Scientist: The surface this nanobody covers is mostly helical, with acidic side chains beside a hydrophobic patch. It belongs to 5-carboxymethyl-2-hydroxymuconate isomerase from Gammaproteobacteria.

The target sequence is: MPHCVIEYSRPLELTVSPEDLMESVYLGAVSSELFEEAAIKVRAIPYDHYRVTAGIESGMRFIHVTARILSGRNREQKRLLSSGLLKCLERFSLENVSLTVEVVDMDREVYAKTVVL

The starting nanobody is: QVQLQESGGGLVQPGGSLRLSCAASGFTFSNYYMYWVRQAPEKGLEWVSTIMRITNITYYKDSVKGRFTVSRDNAKNTLYLQMNSLKPEDAAQYYCAASKRPGYRLAGYRGQGTQVTVSS

Predicted structure:
């Protein structure tokens, strides 16, 4: 059950919507073929205060995606997931931005979920 | 009243091409994410392609990338899927879908589909 968390610089909202970021990351997770598509969860949070590059222009912005996935995938599967998500973000052709993706295992044995309708 | 009507399906040999169309009415077409999804017999619904609203950035399932091209004409309220180099595994009922919110599975509107058959 993947939880994809998008953290990004607020000024990016002038050029890309958070909804488009979430859709891009969602489709990247779907394309990995690692998950039930209905189980993919995505959310985004803007940051007003950040520093990406201290020795260069202080105006560099960022997008960082954390894909929290249930344990059991091998290193190659995780590498393909992170590179695929990065490629999806690159489609926006943004300038002066740091794009990063990390994949983090969640312990399957202690993960709990329910749906309340 | 929202309507999505797919057309352009048919029988084609492996390696052939088809162009699907989806005519839309009853909503502001340009404000919606548009999707192509497909369903083969005894299989679940499978995402094929997305075209973003506004920016028209496109995304494809890996198995169709380089062979399929999604596009939209906002003036005609029409979504297209150009399918080249078709393979037997591409045979399915193809649906267009529309959603104002992200996520093709949450799409509020879906057409009745058009059949694509690939056989030698």
């Amino acid at each position: 059950m993947p939880h994809c968390v998008i953290e990004y610089s607020r000024p990016l909202e002038l050029t890309v919507s958070p909804e488009d970021l979430m859709e891009s990351v969602y489709l990247g997770a779907v394309s990995s073929e690692l998950f039930e598509e209905a189980a993919i969860k995505v959310r985004a949070i803007p940051y007003d205060h950040y520093r990406v590059t201290a020795g260069i222009e202080s105006g560099m912005r960022f997008i960082h995606v954390t894909a929290r996935i249930l344990s059991g995938r091998n290193r190659e599967q995780k590498r393909l997931l992170s590179s695929g998500l990065l490629k999806c973000l690159e489609r926006f052709s943004l300038e002066n931005v740091s794009l990063t993706v990390e994949v983090v295992d969640m312990d399957r044995e202690v993960y709990a979920k329910t749906v309340v309708l | 009243q929202v309507q999505l009507q797919e057309s352009g399906g048919g029988l084609v040999q492996p390696g052939g091409s088809l162009r699907l169309s989806c005519a839309a009415s009853g909503f502001t077409f340009s404000n919606y994410y548009m999707y192509w999804v497909r369903q083969a017999p005894e299989k679940g619904l499978e995402w094929v392609s997305t075209i973003m609203r506004i920016t028209n950035i496109t995304y494809y399932k890996d198995s169709v990338k380089g062979r399929f091209t999604v596009s939209r004409d906002n003036a005609k309220n029409t979504l297209y899927l150009q399918m080249n180099s078709l393979k037997p595994e591409d045979a399915a009922q193809y649906y267009c879908a529309a959603s104002k919110r992200p996520g093709y599975r949450l799409a509020g509107y879906r057409g009745q589909g058009t059949q694509v058959t690939v056989s030698s």

Colleague: Structures and outcomes here are all predictions, with no measured affinities behind them. Numbering runs sequentially along each chain, without an antibody scheme. Each mutant is compared with the parent sequence, meaning the best design so far.

Scientist: What happens with Y104G in the binder's CDR3? The tyrosine rests against target Y26 and E37 and hydrogen-bonds to the latter.

Colleague: Predicted affinity increases, and this becomes the parent sequence. Glycine makes no lasting contact, but binder P102 now reaches target M22. Removing the ring may let the loop settle more comfortably.

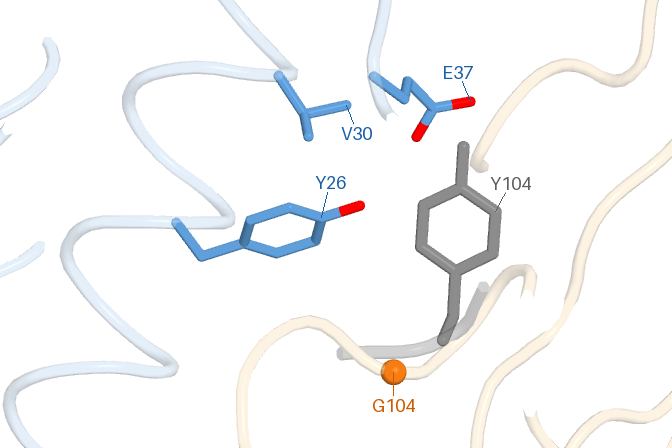
Y104G near target Y26, V30 and E37, with the old side chain gray, the new residue orange and target residues blue. These views use one predicted model apiece and draw its polar contacts as dashes; the text goes by what most predictions agree on, which may be fewer bonds.

Scientist: And T50D with R105K? Binder T50 touches target L27, while R105 forms a salt bridge with target E37.

Colleague: That mutant comes out far behind in the prediction, with no reliable binding arrangement. Lysine keeps the positive charge, so I suspect the carboxylate placed against leucine, though the replacements aren't separated.

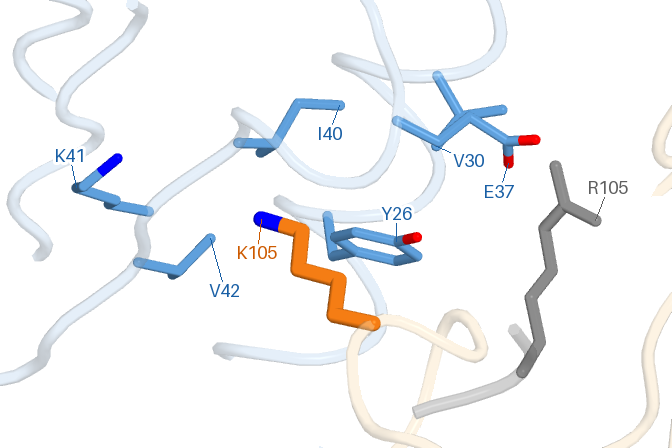
R105K laid onto the parent's pose, near target Y26, V30 and E37.

Scientist: Take Y33H with I57D. Binder Y33 hydrogen-bonds to target D20 and the E19 backbone and leans on E23. Binder I57 lies against target R91 and F92.

Colleague: Predicted affinity decreases sharply. Histidine keeps only the E23 contact, aspartate keeps only R91, and binder Y59 loses its hydrogen bond to the target's C88 backbone. Lost polar bonds and lost hydrophobic cover could both contribute.

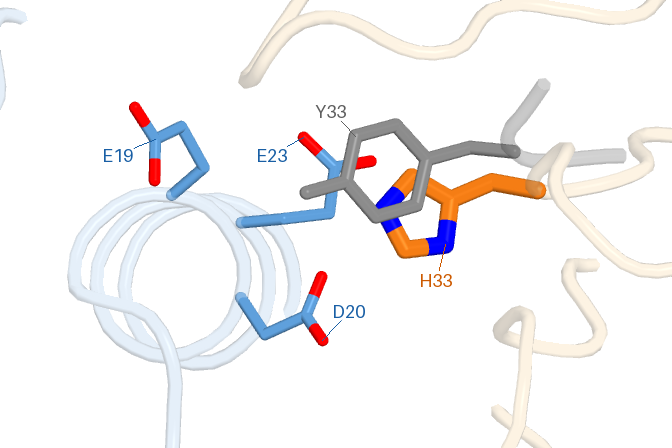
Y33H beside target E19, D20 and E23.

Scientist: What about R53W in CDR2, where the arginine pairs with target D20?

Colleague: It is expected to be a much weaker binder, and its placement is uncertain. Tryptophan is bulky and neutral, whereas this acidic corner probably favors a flexible, positive side chain.

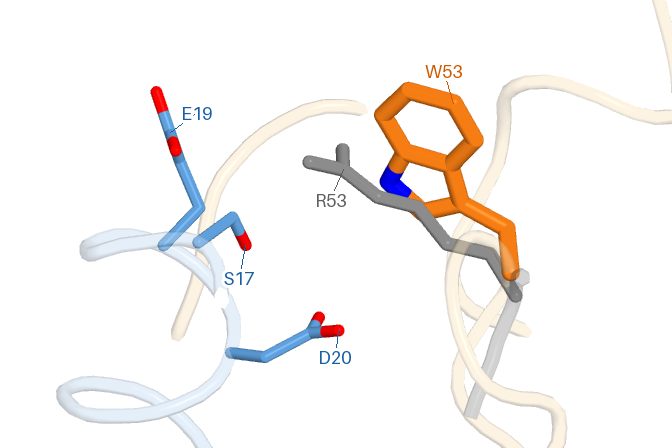
R53W near target S17, E19 and D20.

Scientist: Binder Y59 nestles against target S24, L27, C88 and R91, hydrogen-bonding to S24 and the C88 backbone. How does Y59W fare?

Colleague: It comes out behind in the prediction. Tryptophan touches the same residues but makes neither hydrogen bond, which suggests that tyrosine's hydroxyl matters along with its ring.

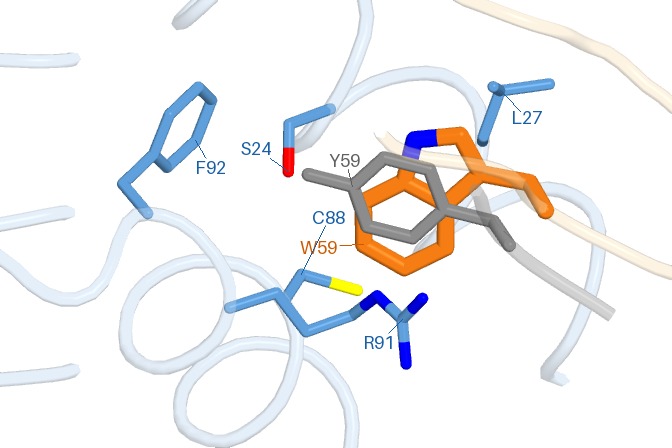
Y59W among target S24, L27, C88, R91 and F92.

Scientist: Suppose Y35R is combined with T50I. Binder Y35 touches and hydrogen-bonds to target E23, and T50 meets target L27.

Colleague: There is a large decrease in predicted affinity, and no dependable complex emerges. Losing the ring or enlarging the threonine might disturb a close fit, but neither can be singled out.

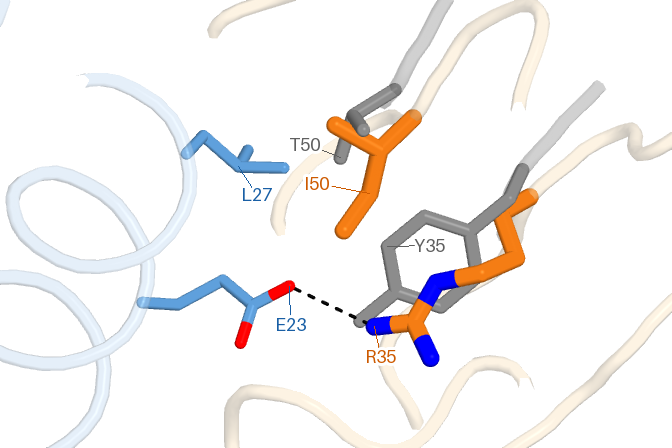
T50I and Y35R beside target E23 and L27.

Scientist: What does Y33L do alone? That is the CDR1 tyrosine contacting target E19, D20 and E23.

Colleague: The mutant falls far behind in the prediction and has no convincing position on the target. Leucine offers neither a flat ring nor a hydroxyl, so it probably suits these acidic neighbors poorly.

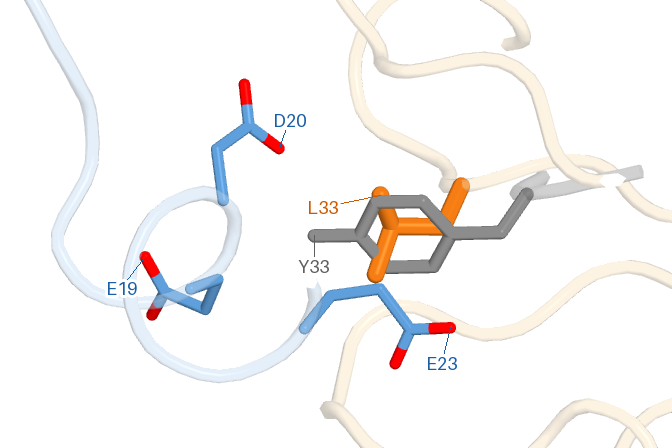
Y33L next to target E19, D20 and E23.

Scientist: And Y59D, replacing the ring that lies against target S24, L27, C88 and R91?

Colleague: A far weaker binder is expected, with the docking left unresolved. Although target R91 is positive, aspartate is probably too short to fill the space, and it would bring charge close to L27.

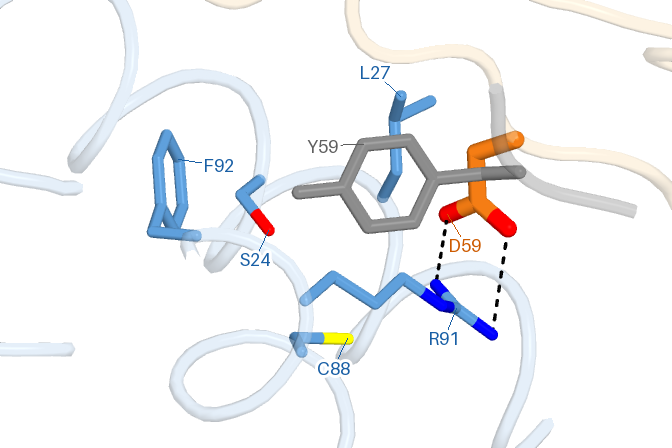
Y59D with target S24, L27, C88, R91 and F92.

Scientist: How about F29L with I54K? Neither binder residue is in sustained contact with the target.

Colleague: This pair comes out ahead in the prediction, and both replacements join Y104G in the parent sequence. Neither new residue makes lasting contact, while binder M52 shifts from target S24 to F92. The contacts don't explain the gain, though lysine might complement the acidic surface from a distance.

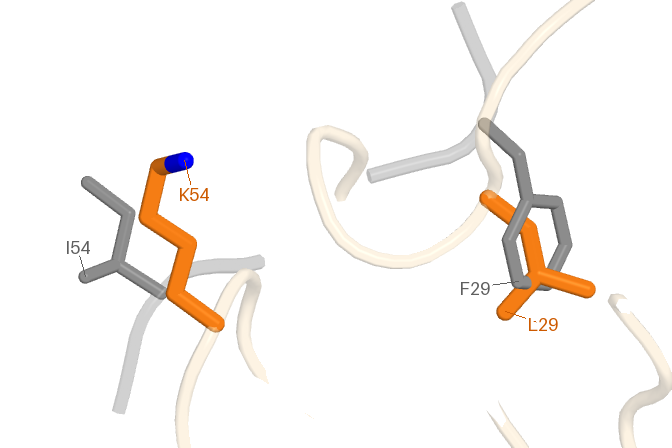
F29L and I54K, with no target residue close enough to be drawn.

Scientist: Back in CDR3, consider G104S with R105M. The glycine has no regular partner, and the arginine forms a salt bridge with target E37.

Colleague: Predicted affinity increases, so both are carried forward. Serine just grazes target Y26, methionine lies across target Y26 and V30, and binder L106 now meets target E37. Covering that hydrophobic patch may be worth more than the salt bridge, although serine could share the credit.

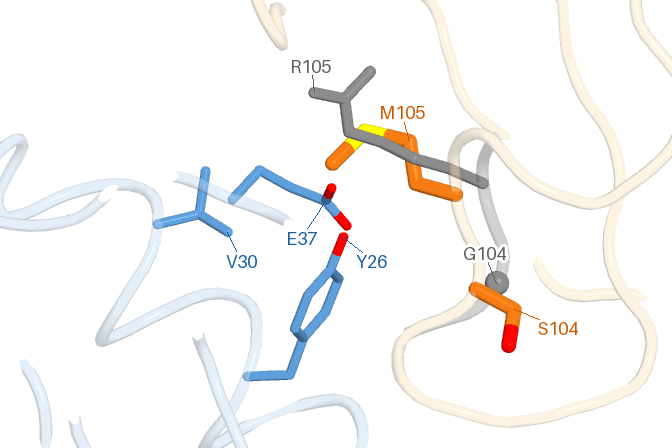
R105M and G104S near target Y26, V30 and E37.

Scientist: What follows from M52L with M105F? Binder M52 touches target D20, E23 and F92, and M105 covers target Y26 and V30.

Colleague: The prediction puts it behind the parent sequence. Leucine keeps E23 and F92 but loses D20, while phenylalanine keeps Y26 and trades V30 for E37. Flexible methionine may follow the surface better at either position.

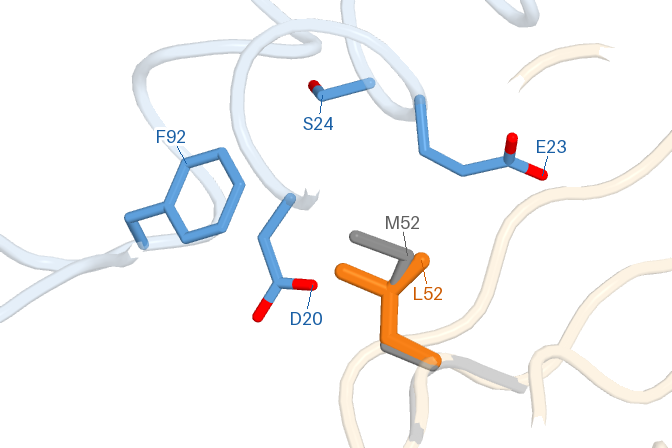
M52L beside target D20, E23, S24 and F92.

Scientist: And Y33L together with Y59N? The first tyrosine hydrogen-bonds to target E19 and D20, the second to target S24 and C88.

Colleague: Predicted affinity decreases steeply, leaving no trustworthy structure to inspect. Y33L alone has a similarly large effect in an earlier parent sequence, so this says little about asparagine itself.

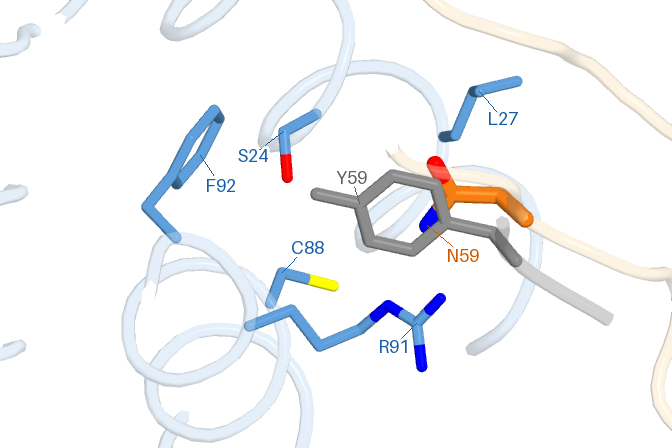
Y59N among target S24, L27, C88, R91 and F92.

Scientist: What about Y33F with Y35R? Both tyrosines touch target E23. Binder Y35 hydrogen-bonds to it, and Y33 to target E19 and D20.

Colleague: This is expected to be a weaker binder. Phenylalanine rests on D20 and E23 without hydrogen bonds, arginine forms a salt bridge with E23, and binder W47 loses target S31. Arginine can therefore be accommodated, but its charge pairing apparently doesn't offset the losses.

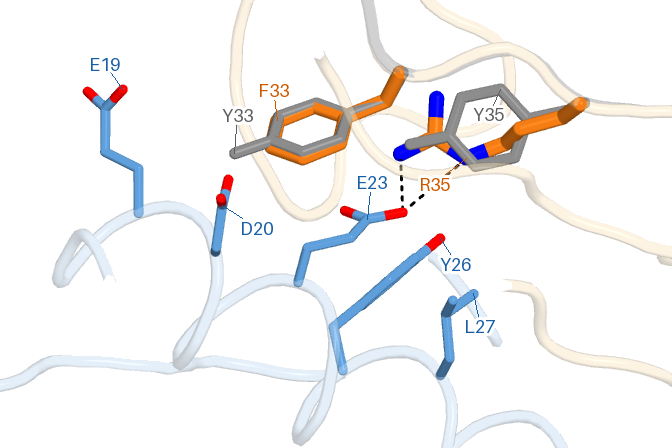
Y33F and Y35R near target E19, D20, E23, Y26 and L27.

Scientist: Consider Y33N with L106I. The tyrosine sits against target E19, D20 and E23, and the leucine against target E37.

Colleague: It ends up far behind in the prediction, with no clear way of docking. Asparagine can hydrogen-bond but probably lacks tyrosine's reach and breadth. Isoleucine's share of the loss is unknown.

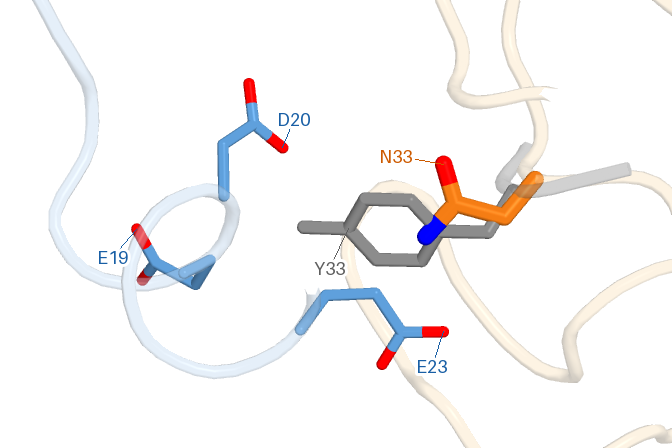
Y33N beside target E19, D20 and E23.

Scientist: How do G103L and M105P fare together? Binder G103 hydrogen-bonds through its backbone to target E23, and M105 touches target Y26 and V30.

Colleague: Predicted affinity decreases greatly. Leucine keeps the backbone bond and adds target Y26 and V42, but proline makes no stable contact. Binder W47 and K61 gain contacts with target E37 and E33, respectively. However, binder Y33 loses its bond to target E19, and Y59 loses its bond to target C88 and its contact with R91. A reshaped loop may tilt the whole nanobody.

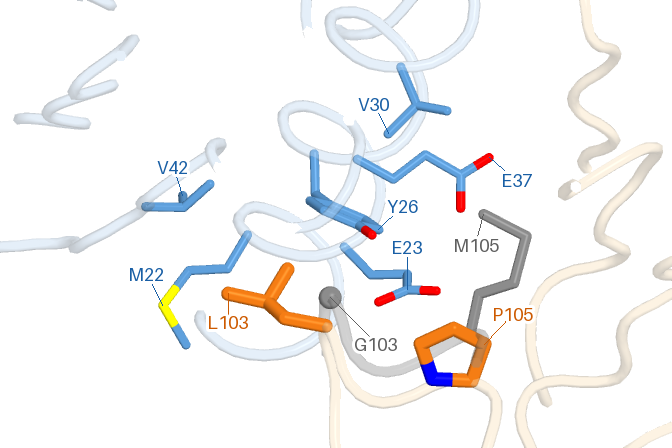
G103L and M105P near target E23, Y26, V30, E37 and V42.

Scientist: And M52R with M105F? One methionine meets target D20, E23 and F92, the other target Y26 and V30.

Colleague: A much weaker binder is expected, and its orientation is unsettled. M105F costs less when paired with M52L, which points toward arginine. Despite the nearby acids, its large charged tip may fit poorly beside F92.

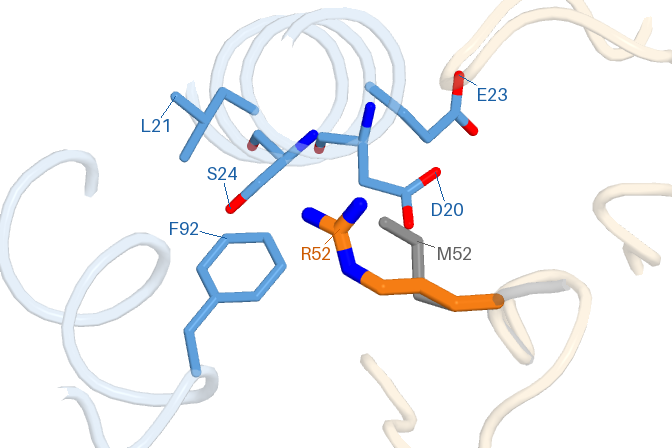
M52R laid onto the parent's pose, near target D20, E23, S24 and F92.

Scientist: What about Y33F with L106G? The tyrosine hydrogen-bonds to target E19 and D20, and the leucine touches target E37.

Colleague: That mutant comes out behind in the prediction. Phenylalanine touches target D20 and E23 but lacks the hydrogen bonds, glycine lets go of E37, and binder R53 gains packing against D20. Either the missing hydroxyl or the missing leucine side chain could account for it.

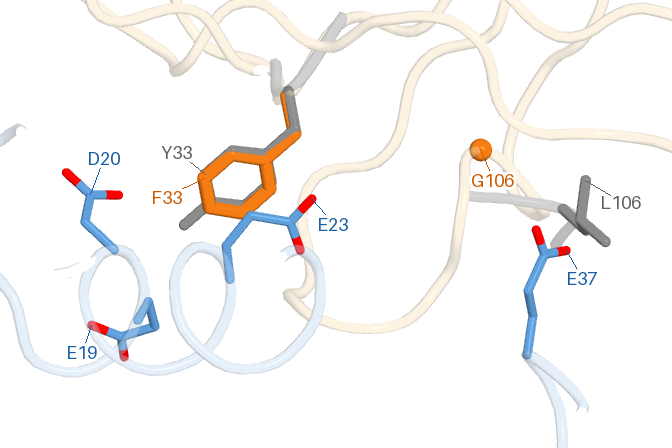
Y33F and L106G with target E19, D20, E23 and E37.

Scientist: Which design ranks highest overall?

Colleague: The one carrying F29L, I54K, Y104S and R105M relative to the start. Its predicted affinity is far higher, and its interface is modelled with confidence.

Its sequence is: QVQLQESGGGLVQPGGSLRLSCAASGFTLSNYYMYWVRQAPEKGLEWVSTIMRKTNITYYKDSVKGRFTVSRDNAKNTLYLQMNSLKPEDAAQYYCAASKRPGSMLAGYRGQGTQVTVSS

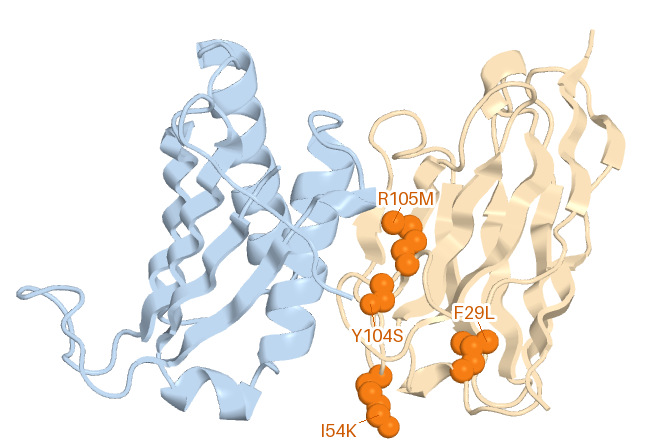
The whole final complex, with the target pale blue, the binder pale orange and side chains that differ from the start as orange spheres.

Scientist: So what does this target want from a binder?

Colleague: The predictions favor tyrosines at binder positions 33 and 59, each supplying a ring and hydrogen bonds: Y33 to target E19 and D20, Y59 to target S24 and C88. They also favor a positive R53 facing target E19 and D20, while binder Y35 and the G103 backbone hydrogen-bond to target E23.

Around those polar contacts, the favored design uses flexible hydrophobic side chains, with binder M52 reaching target F92 and M105 covering target Y26 and V30. Binder I57 also meets target F92, L106 meets target E37, and position 104 is small.

The predictions argue against leucine at binder position 33, tryptophan at 53, and aspartate or tryptophan at 59. Less certainly, because those replacements come in pairs, they discourage charge at 50, 52 or 57, beside the target's hydrophobic residues, and bulk at 103 combined with proline at 105.